A nanobody against an archaeal dihydroneopterin aldolase

The surface covered by the nanobody (VHH) comprised the end of one helix of an archaeal dihydroneopterin aldolase, a short strand following it, and one face of the next helix. It offered exposed nonpolar side chains interspersed with serines, acidic groups and backbone atoms available for hydrogen bonding. All structures and binding outcomes described here were computed, and none was measured. Both chains are numbered sequentially, without an antibody numbering scheme.

Target sequence: MISLRDQAIFEAGIKLGALYHQFTGTPVSPESADSLERAIEESIRNQPYVESIKVRIDREVLKKNINRFGYAELNGLMLEVELLVKVGDVRVHARMRVVDGYPLMSLERVD

Starting nanobody: EVQLVESGGGLVQAGGSLRLSCVASGIDVEFRLMAWYRQPPGNERDWVATIFLRYLIYADSVKGRFTVSRDNAKNTLYLQMNSLEPEDTATYYCWDKINRIWGQGTLVTVSS

Computed backbone of the complex, before any changes:
């Protein structure tokens, strides 16, 4: 039997994975980064079970990756994501951030 | 099935303007990460602009001259090209990132 806790954890994981897959490769510059953060947040916020989301694009990593044409392609090393999912009374806080050079997706809390 | 159809290309003199259209079916352009690319004769395909919701970004070579817009009711993307130069001569494509689908392209020739 699949519990609401199991469902909430699954939803949090799939949301982070979908965010990563959907948005990596997107052209971005220091001037446009704020707008991209808001667009990603808006897109994810409207999906089922999402209670809140915060996306930050690391400007330091971004600036180091700008190509000769004036933009970078969004990658996981630039992303920090905080995601809160709610299914029934179960809340899951999940996070994406760089740990030891790897864009790690992890569960922070399940209530 | 997803389909993208570009139109509006043609011959135009340098300094002129042209508006390209990309009519989509099988997707809703309002909620899709879409882009314009161009392929100059004998060259590789170059990124021109990207649109996603309110997010807009342009290649440096076209900033201030080109504008991307969207008509959700017609499920259509537009590329308004102003102050055209001969180096803008290319086949222009719209692109749906998720499905990796290209249109057939529309040729723009800018004469001096």
């Amino acid at each position: 039997m699949i519990s609401l806790r199991d469902q909430a954890i699954f939803e949090a994981g799939i949301k982070l994975g979908a965010l990563y897959h959907q948005f990596t490769g997107t052209p971005v510059s220091p001037e446009s980064a704020d707008s991209l953060e808001r667009a990603i947040e808006e897109s994810i916020r409207n999906q089922p079970y999402v209670e809140s989301i915060k996306v930050r694009i690391d400007r330091e990593v971004l600036k180091k990756n700008i190509n000769r044409f004036g933009y970078a392609e969004l990658n996981g090393l630039m992303l920090e994501v905080e995601l809160l999912v709610k299914v029934g009374d179960v809340r899951v806080h999940a996070r994406m951030r760089v740990v030891d050079g790897y864009p790690l997706m992890s569960l922070e809390r399940v209530d | 099935e997803v389909q993208l159809v570009e139109s509006g290309g043609g011959l135009v003199q340098a300094g002129g303007s042209l508006r390209l259209s990309c009519v989509a079916s099988g997707i809703d352009v309002e909620f899709r990460l879409m882009a314009w690319y161009r392929q100059p004769p004998g060259n590789e395909r170059d990124w021109v602009a990207t649109i996603f919701l309110r997010y807009l970004i342009y290649a440096d070579s076209v900033k201030g001259r080109f504008t991307v817009s969207r008509d959700n009711a017609k499920n259509t993307l537009y590329l308004q090209m102003n102050s055209l130069e001969p180096e803008d001569t290319a086949t222009y494509y719209c692109w749906d990132k998720i499905n990796r689908i290209w249109g057939q392209g529309t040729l723009v020739t800018v004469s001096s």

In the starting model, the binder's CDR2 lay along the target's second helix and the strand before it. CDR1 contributed L33 against target F23 and T26, framework W47 met target P27 and Y71, and CDR3 reached target Q22 and T24. Each variant was built from and compared with the incumbent, the best design up to that point. All changes were made in the binder.

1. With L33->G + T50->S + Y55->L + I57->M, computed binding went down sharply. In CDR1, L33 had covered target F23 and T26, and glycine has no side chain to do so. In CDR2, T50 had grazed target P27 and I57 had rested on P27 and V28. Binder Y55 had lain against target S32, S35 and L36 while hydrogen bonding to S32 and the P27 backbone, bonds that a leucine side chain cannot form. The variant had no reliable pose, and the loss could not be assigned to any one change.

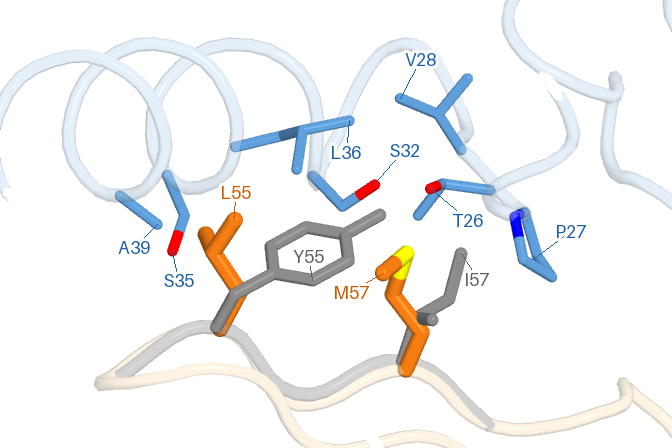
Y55->L and I57->M laid onto the earlier pose near target P27, V28, S32 and L36, with old side chains gray, new ones orange and target residues blue. Each close-up shows one of several predicted models, with close polar atoms joined by dashes; the text follows the consensus of the predictions, so the two can differ.

2. L53->S was strongly disfavored by the calculation. This CDR2 leucine had leaned on target E42 and S43 in the second helix, and without it no dependable complex emerged. Serine is much shorter and polar, so the result suggested that even these polar target residues were better matched by a nonpolar side chain able to cover their carbon atoms.

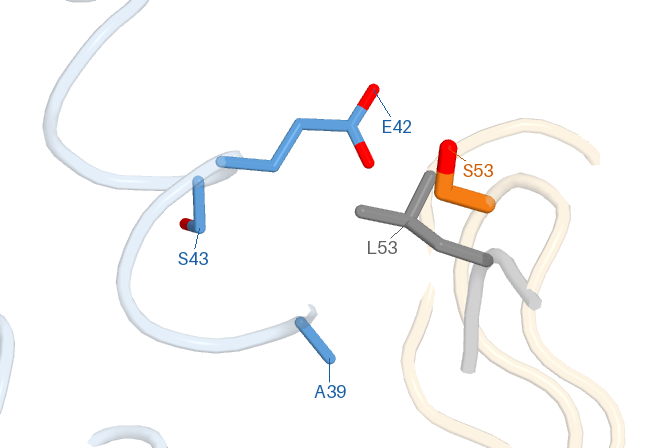
L53->S beside target A39, E42 and S43.

3. T50->N also brought a steep fall in computed binding, leaving the placement of the binder uncertain. The threonine had made only marginal contact with target P27, too little to explain the size of the effect. Its branched side chain may have supported the strand leading into CDR2, or an amide may have been poorly suited to the space beside the proline ring.

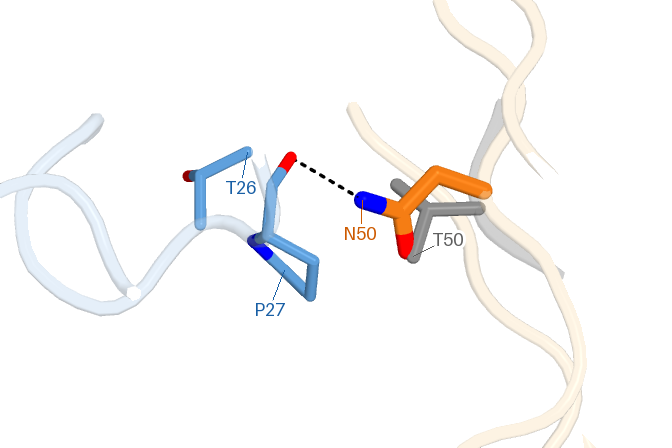
T50->N next to target T26 and P27.

4. The calculation heavily disfavored L33->I + T50->Q + Y55->W + K97->N. Isoleucine altered the shape facing target F23 and T26, glutamine put a longer polar group near P27, and tryptophan replaced the hydroxyl-bearing ring at S32 with a bulkier one. In CDR3, K97 had hydrogen bonded to the backbone of target Q22 and T24, which the shorter asparagine might not reach. No trustworthy pose was available to distinguish these possibilities.

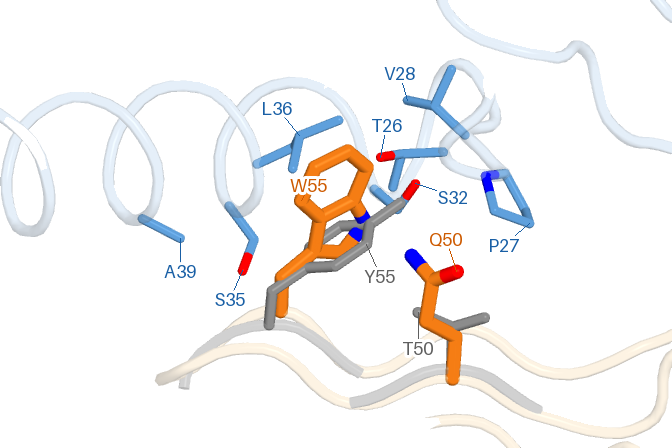
Y55->W and T50->Q laid onto the earlier pose, with target T26, P27, S32 and L36.

5. For L33->F + T50->S + Y55->F + I57->L, computed binding dropped far below that of the incumbent. Although chemically conservative, the changes all affected the side chains facing target F23 through L36. Phenylalanine at binder position 55 kept the ring but lacked the hydroxyl for bonding to target P27 and S32, while the other three altered size or branching. The binder could not be placed with confidence, and the individual contributions remained unresolved.

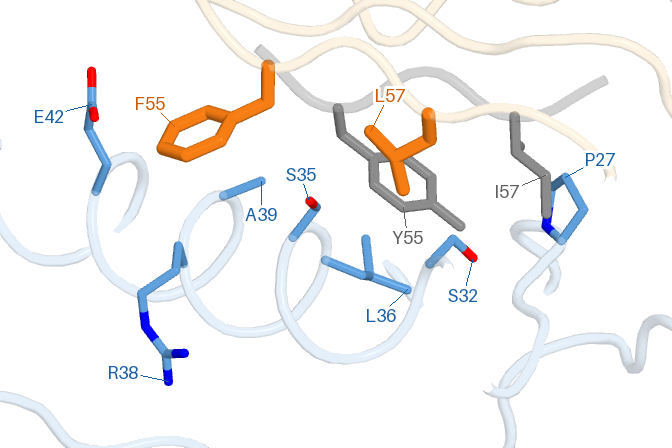
Y55->F and I57->L with target P27, S32, S35, L36 and A39.

6. Y55->D alone sent computed binding down by a wide margin, again without a settled pose. Aspartate can accept hydrogen bonds, but it is short, charged and unable to donate one to a backbone carbonyl. It probably replaced neither the tyrosine's polar links to target P27 and S32 nor its coverage of S35 and L36. The starting design was retained.

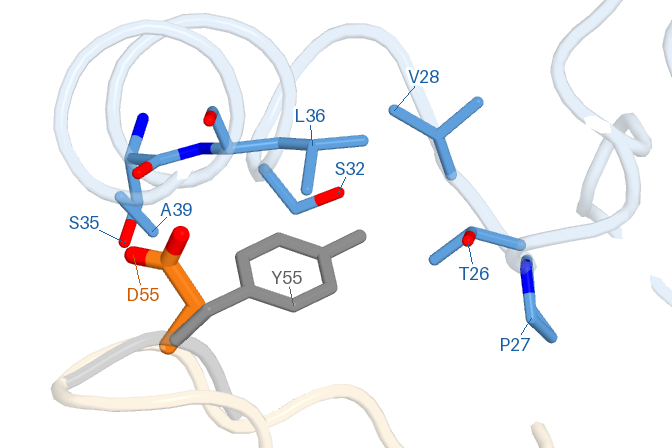
Y55->D laid onto the earlier pose among target P27, S32, S35 and L36.

7. The combination D28->I + F52->L + Y55->H + I98->L was strongly disfavored. D28 in CDR1 had made no persistent contact with the target. In CDR2, F52 had sat against target F23, A39 and S43, and in CDR3, I98 had touched target Q22. Leucine kept both positions nonpolar, whereas histidine shortened the reach of position 55 toward target P27 and S32. The model gave no credible arrangement from which to identify the cause.

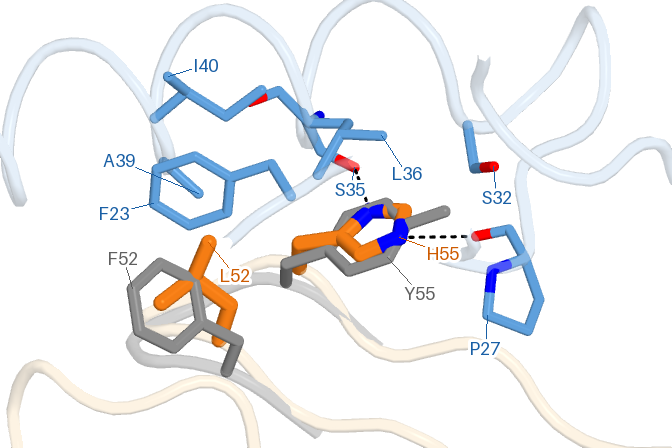
Y55->H and F52->L near target F23, P27, S32, L36 and A39.

8. Computed binding went up with D28->I alone. Neither the aspartate nor the isoleucine held a contact with the target, but elsewhere binder T50 settled against target P27 and binder K97 against G25. Replacing a charge with a branched hydrocarbon may have adjusted CDR1 and, indirectly, the fit along the target strand. The result also pointed to the other three changes as the source of the loss in variant 7. This variant became the incumbent, and I28 was carried forward.

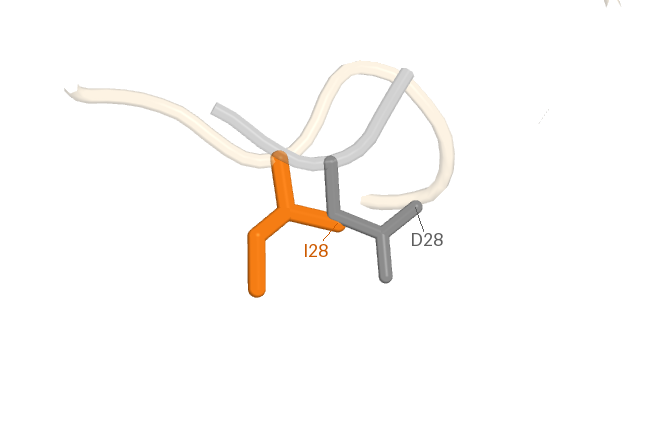
D28->I, with no target residue close enough to be drawn.

9. On the new incumbent, Y55->H lowered computed binding drastically and yielded no reliable complex. Histidine is aromatic and can form hydrogen bonds, but its nitrogens lie closer to the main chain than a tyrosine hydroxyl does. In this pose it probably could not span the distance to target S32 and the P27 backbone. This change alone could have accounted for the outcome of variant 7.

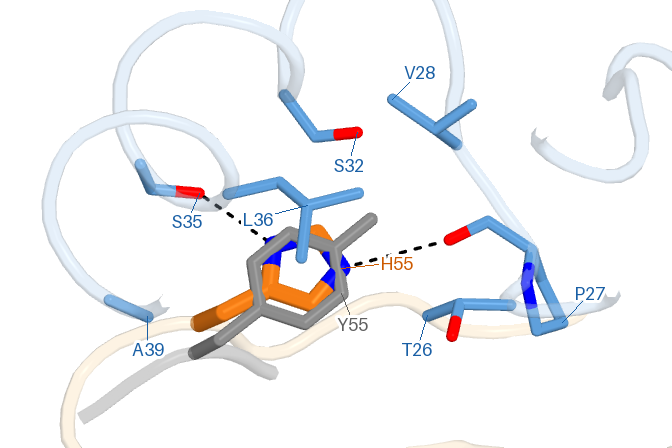
Y55->H facing target P27, S32, S35 and L36.

10. Y55->T was likewise disfavored by a large margin, with no well-defined pose. Threonine retained a hydroxyl but held it near the binder backbone and offered little surface to target S35 and L36. Together with the aspartate and histidine results, this suggested that the site, as then arranged, needed both the tyrosine's ring and a polar group at its far end.

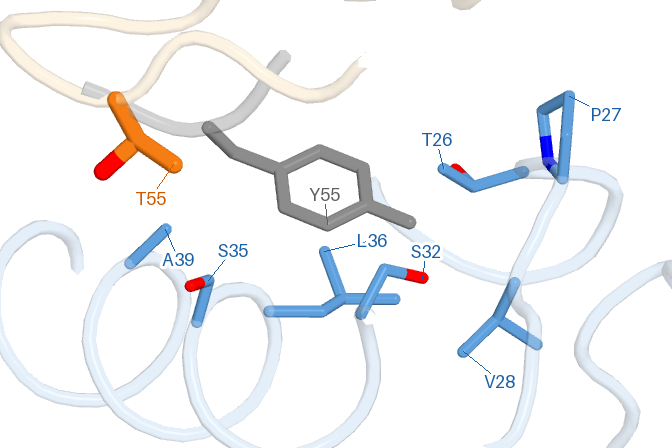
Y55->T alongside target P27, S32, S35 and L36.

11. F31->L left computed binding essentially unchanged. This CDR1 position had no lasting contact with the target as either phenylalanine or leucine, consistent with a minor effect from exchanging one nonpolar side chain for another. The change was not kept.

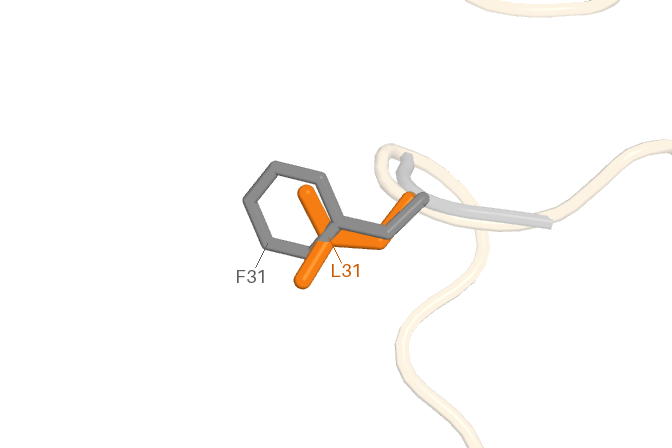
F31->L, with no target residue within drawing range.

12. T50->G + Y55->M + I57->Y + K97->I produced a large decline in computed binding. Glycine removed the side chain that now touched target P27, and tyrosine added bulk where I57 had met P27 and V28. Methionine could not reproduce the hydrogen bonds of Y55, nor isoleucine those that a lysine amine could offer the backbone of target H21, Q22 and T24. Any of these could have contributed, and the variant had no dependable pose.

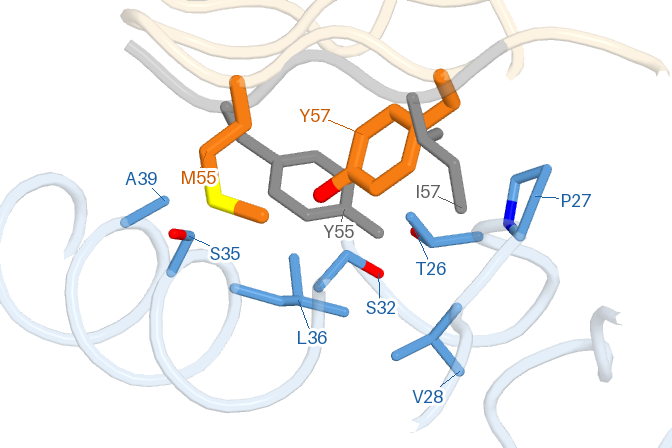
Y55->M and I57->Y near target P27, V28, S32 and L36.

13. The calculation favored F31->R. Like the phenylalanine, the arginine made no steady target contact, yet the binder shifted on the surface. Binder T50 left target P27, and Y55 gave up its hydrogen bonds to P27 and S32, lying instead against target R38, A39 and E42 and bonding to E42. The framework gained contacts with a target loop, binder N43 hydrogen bonding to R68 and binder D46 touching F69. The gain presumably came from this new arrangement, although the contacts did not show how position 31 brought it about. The variant became the incumbent.

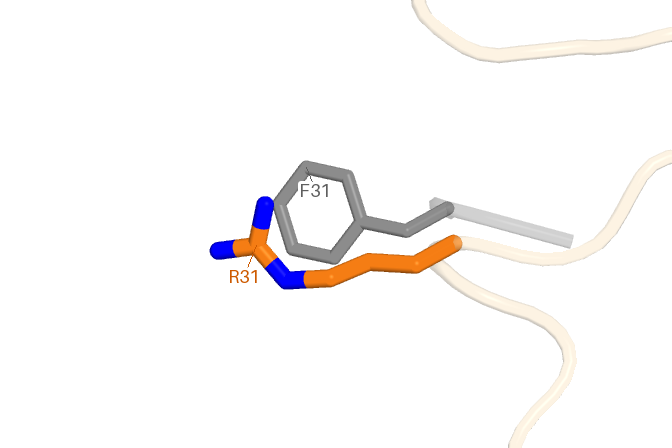
F31->R, with no target residue near enough to be shown.

14. After L33->F, computed binding fell steeply and the model no longer placed the binder reliably. The leucine had still been nestled against target F23 and T26 after the shift. A larger, rigid ring probably crowded this site, which suggested that fit mattered more here than added nonpolar area.

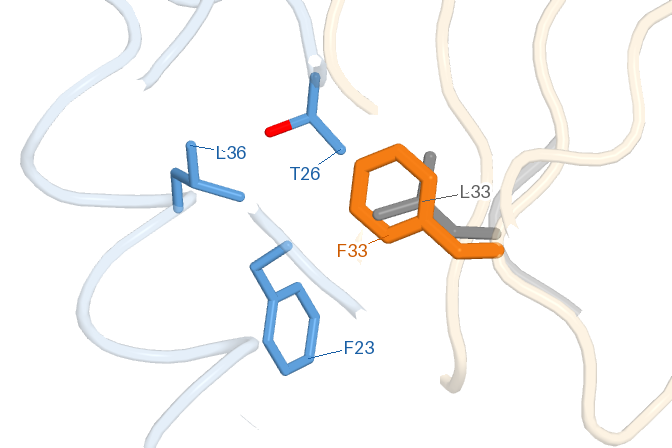
L33->F against target F23, T26 and L36.

15. R31->N + F52->L + Y55->H + I98->L raised computed binding. Binder N31 stayed clear of the target, L52 retained the contacts with target F23, A39 and S43, and L98 retained the one with Q22. H55 took the tyrosine's place against target R38, A39 and E42, including the hydrogen bond to E42. Binder I57 additionally reached target L36, and K97 came against Q22. No single change could be credited. However, this sequence differed from variant 7 only in having asparagine rather than phenylalanine at position 31. A polar residue there may have supported the shifted pose, in which histidine had a partner within reach. All four changes passed into the new incumbent.

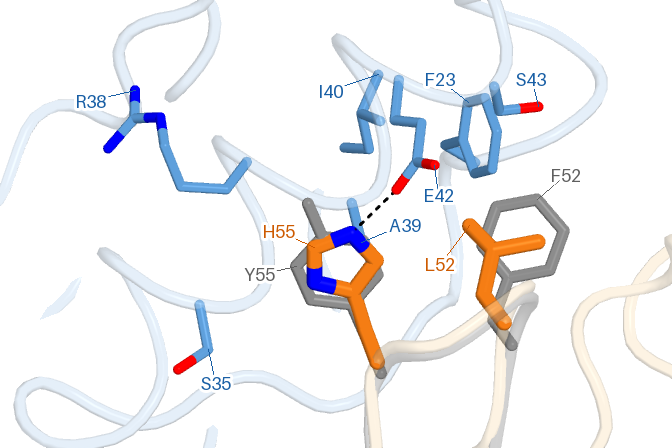
Y55->H and F52->L with target F23, R38, A39, E42 and S43.

16. I57->R was heavily disfavored by the calculation, and no convincing pose was found. In the shifted arrangement, this CDR2 isoleucine lay against target S32, S35 and L36, the patch originally covered by Y55. A long, charged side chain was probably a poor substitute for a compact hydrocarbon beside the target leucine.

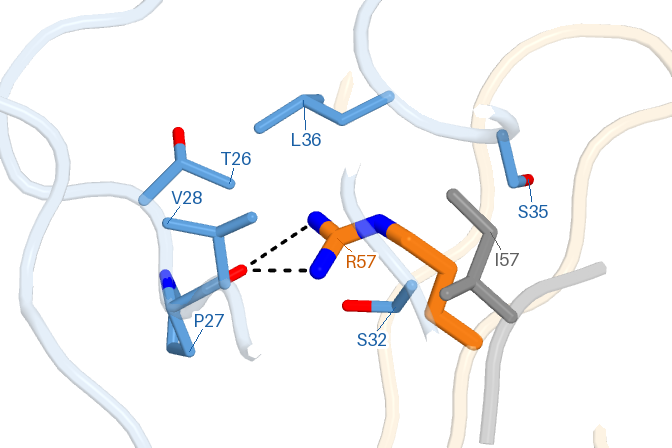
I57->R near target P27, S32, S35 and L36.

17. With H55->F, computed binding went down substantially. Phenylalanine could not keep the histidine's hydrogen bond to target E42, and it moved from R38, A39 and E42 to T26, S35 and L36. The binder shifted with it, returning I57 to target P27 and V28. Binder N43 lost its hydrogen bond to target R68, and binder E44 lost both a salt bridge to R68 and contact with F69. A polar ring at position 55 thus appeared to help hold the orientation that engaged the framework. H55 was retained.

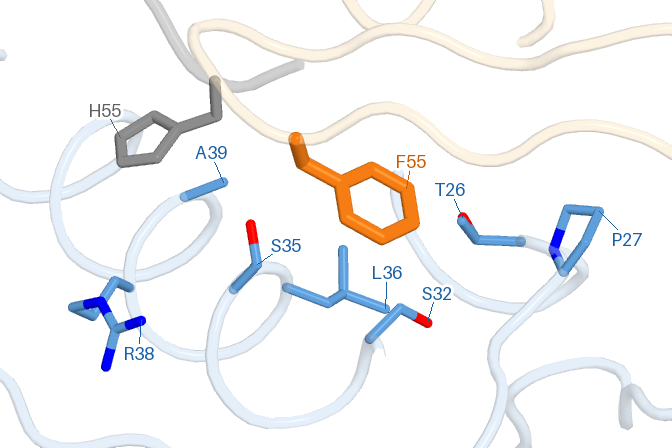
H55->F among target T26, S35, L36, R38 and A39.

The best design overall was variant 15, which differed from the start by D28->I + F31->N + F52->L + Y55->H + I98->L. Its computed binding was far higher than that of the starting nanobody, and its interface was predicted with confidence.

Final nanobody: EVQLVESGGGLVQAGGSLRLSCVASGIIVENRLMAWYRQPPGNERDWVATILLRHLIYADSVKGRFTVSRDNAKNTLYLQMNSLEPEDTATYYCWDKLNRIWGQGTLVTVSS

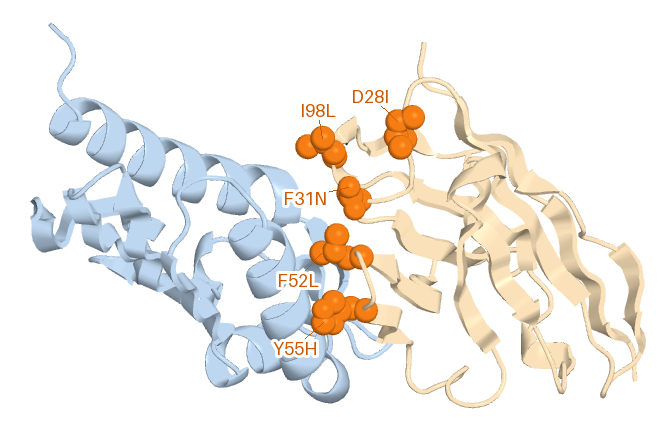
The whole final complex, with the target pale blue, the binder pale orange and the side chains that differ from the start as orange spheres.

For this target, the predictions favored closely fitting aliphatic side chains at the center of the interface: binder L33 against target F23 and T26, L52 against F23, A39 and S43, L53 against E42 and S43, and I57 against S32, S35 and L36. At binder position 55 they favored a hydrogen-bonding ring matched to the pose, tyrosine when it faced target P27 and S32, and histidine or tyrosine when it faced E42. Binder R54 added a salt bridge to target E42.

At the edges of the final model, binder K97 and R100 bonded to the target backbone around H21 and T24, and L98 touched Q22. In the framework, W47 met target P27 and Y71, while N43, E44 and D46 engaged target R68 and F69. None of these edge contacts was tested by a single change, nor was the potentially repulsive approach of binder D60 to target E31. Away from the interface, the predictions favored isoleucine over aspartate at binder position 28, and designs with arginine or asparagine at 31. They disfavored a bulky ring at 33, asparagine at 50, serine at 53, arginine at 57, and a short or purely nonpolar side chain at 55.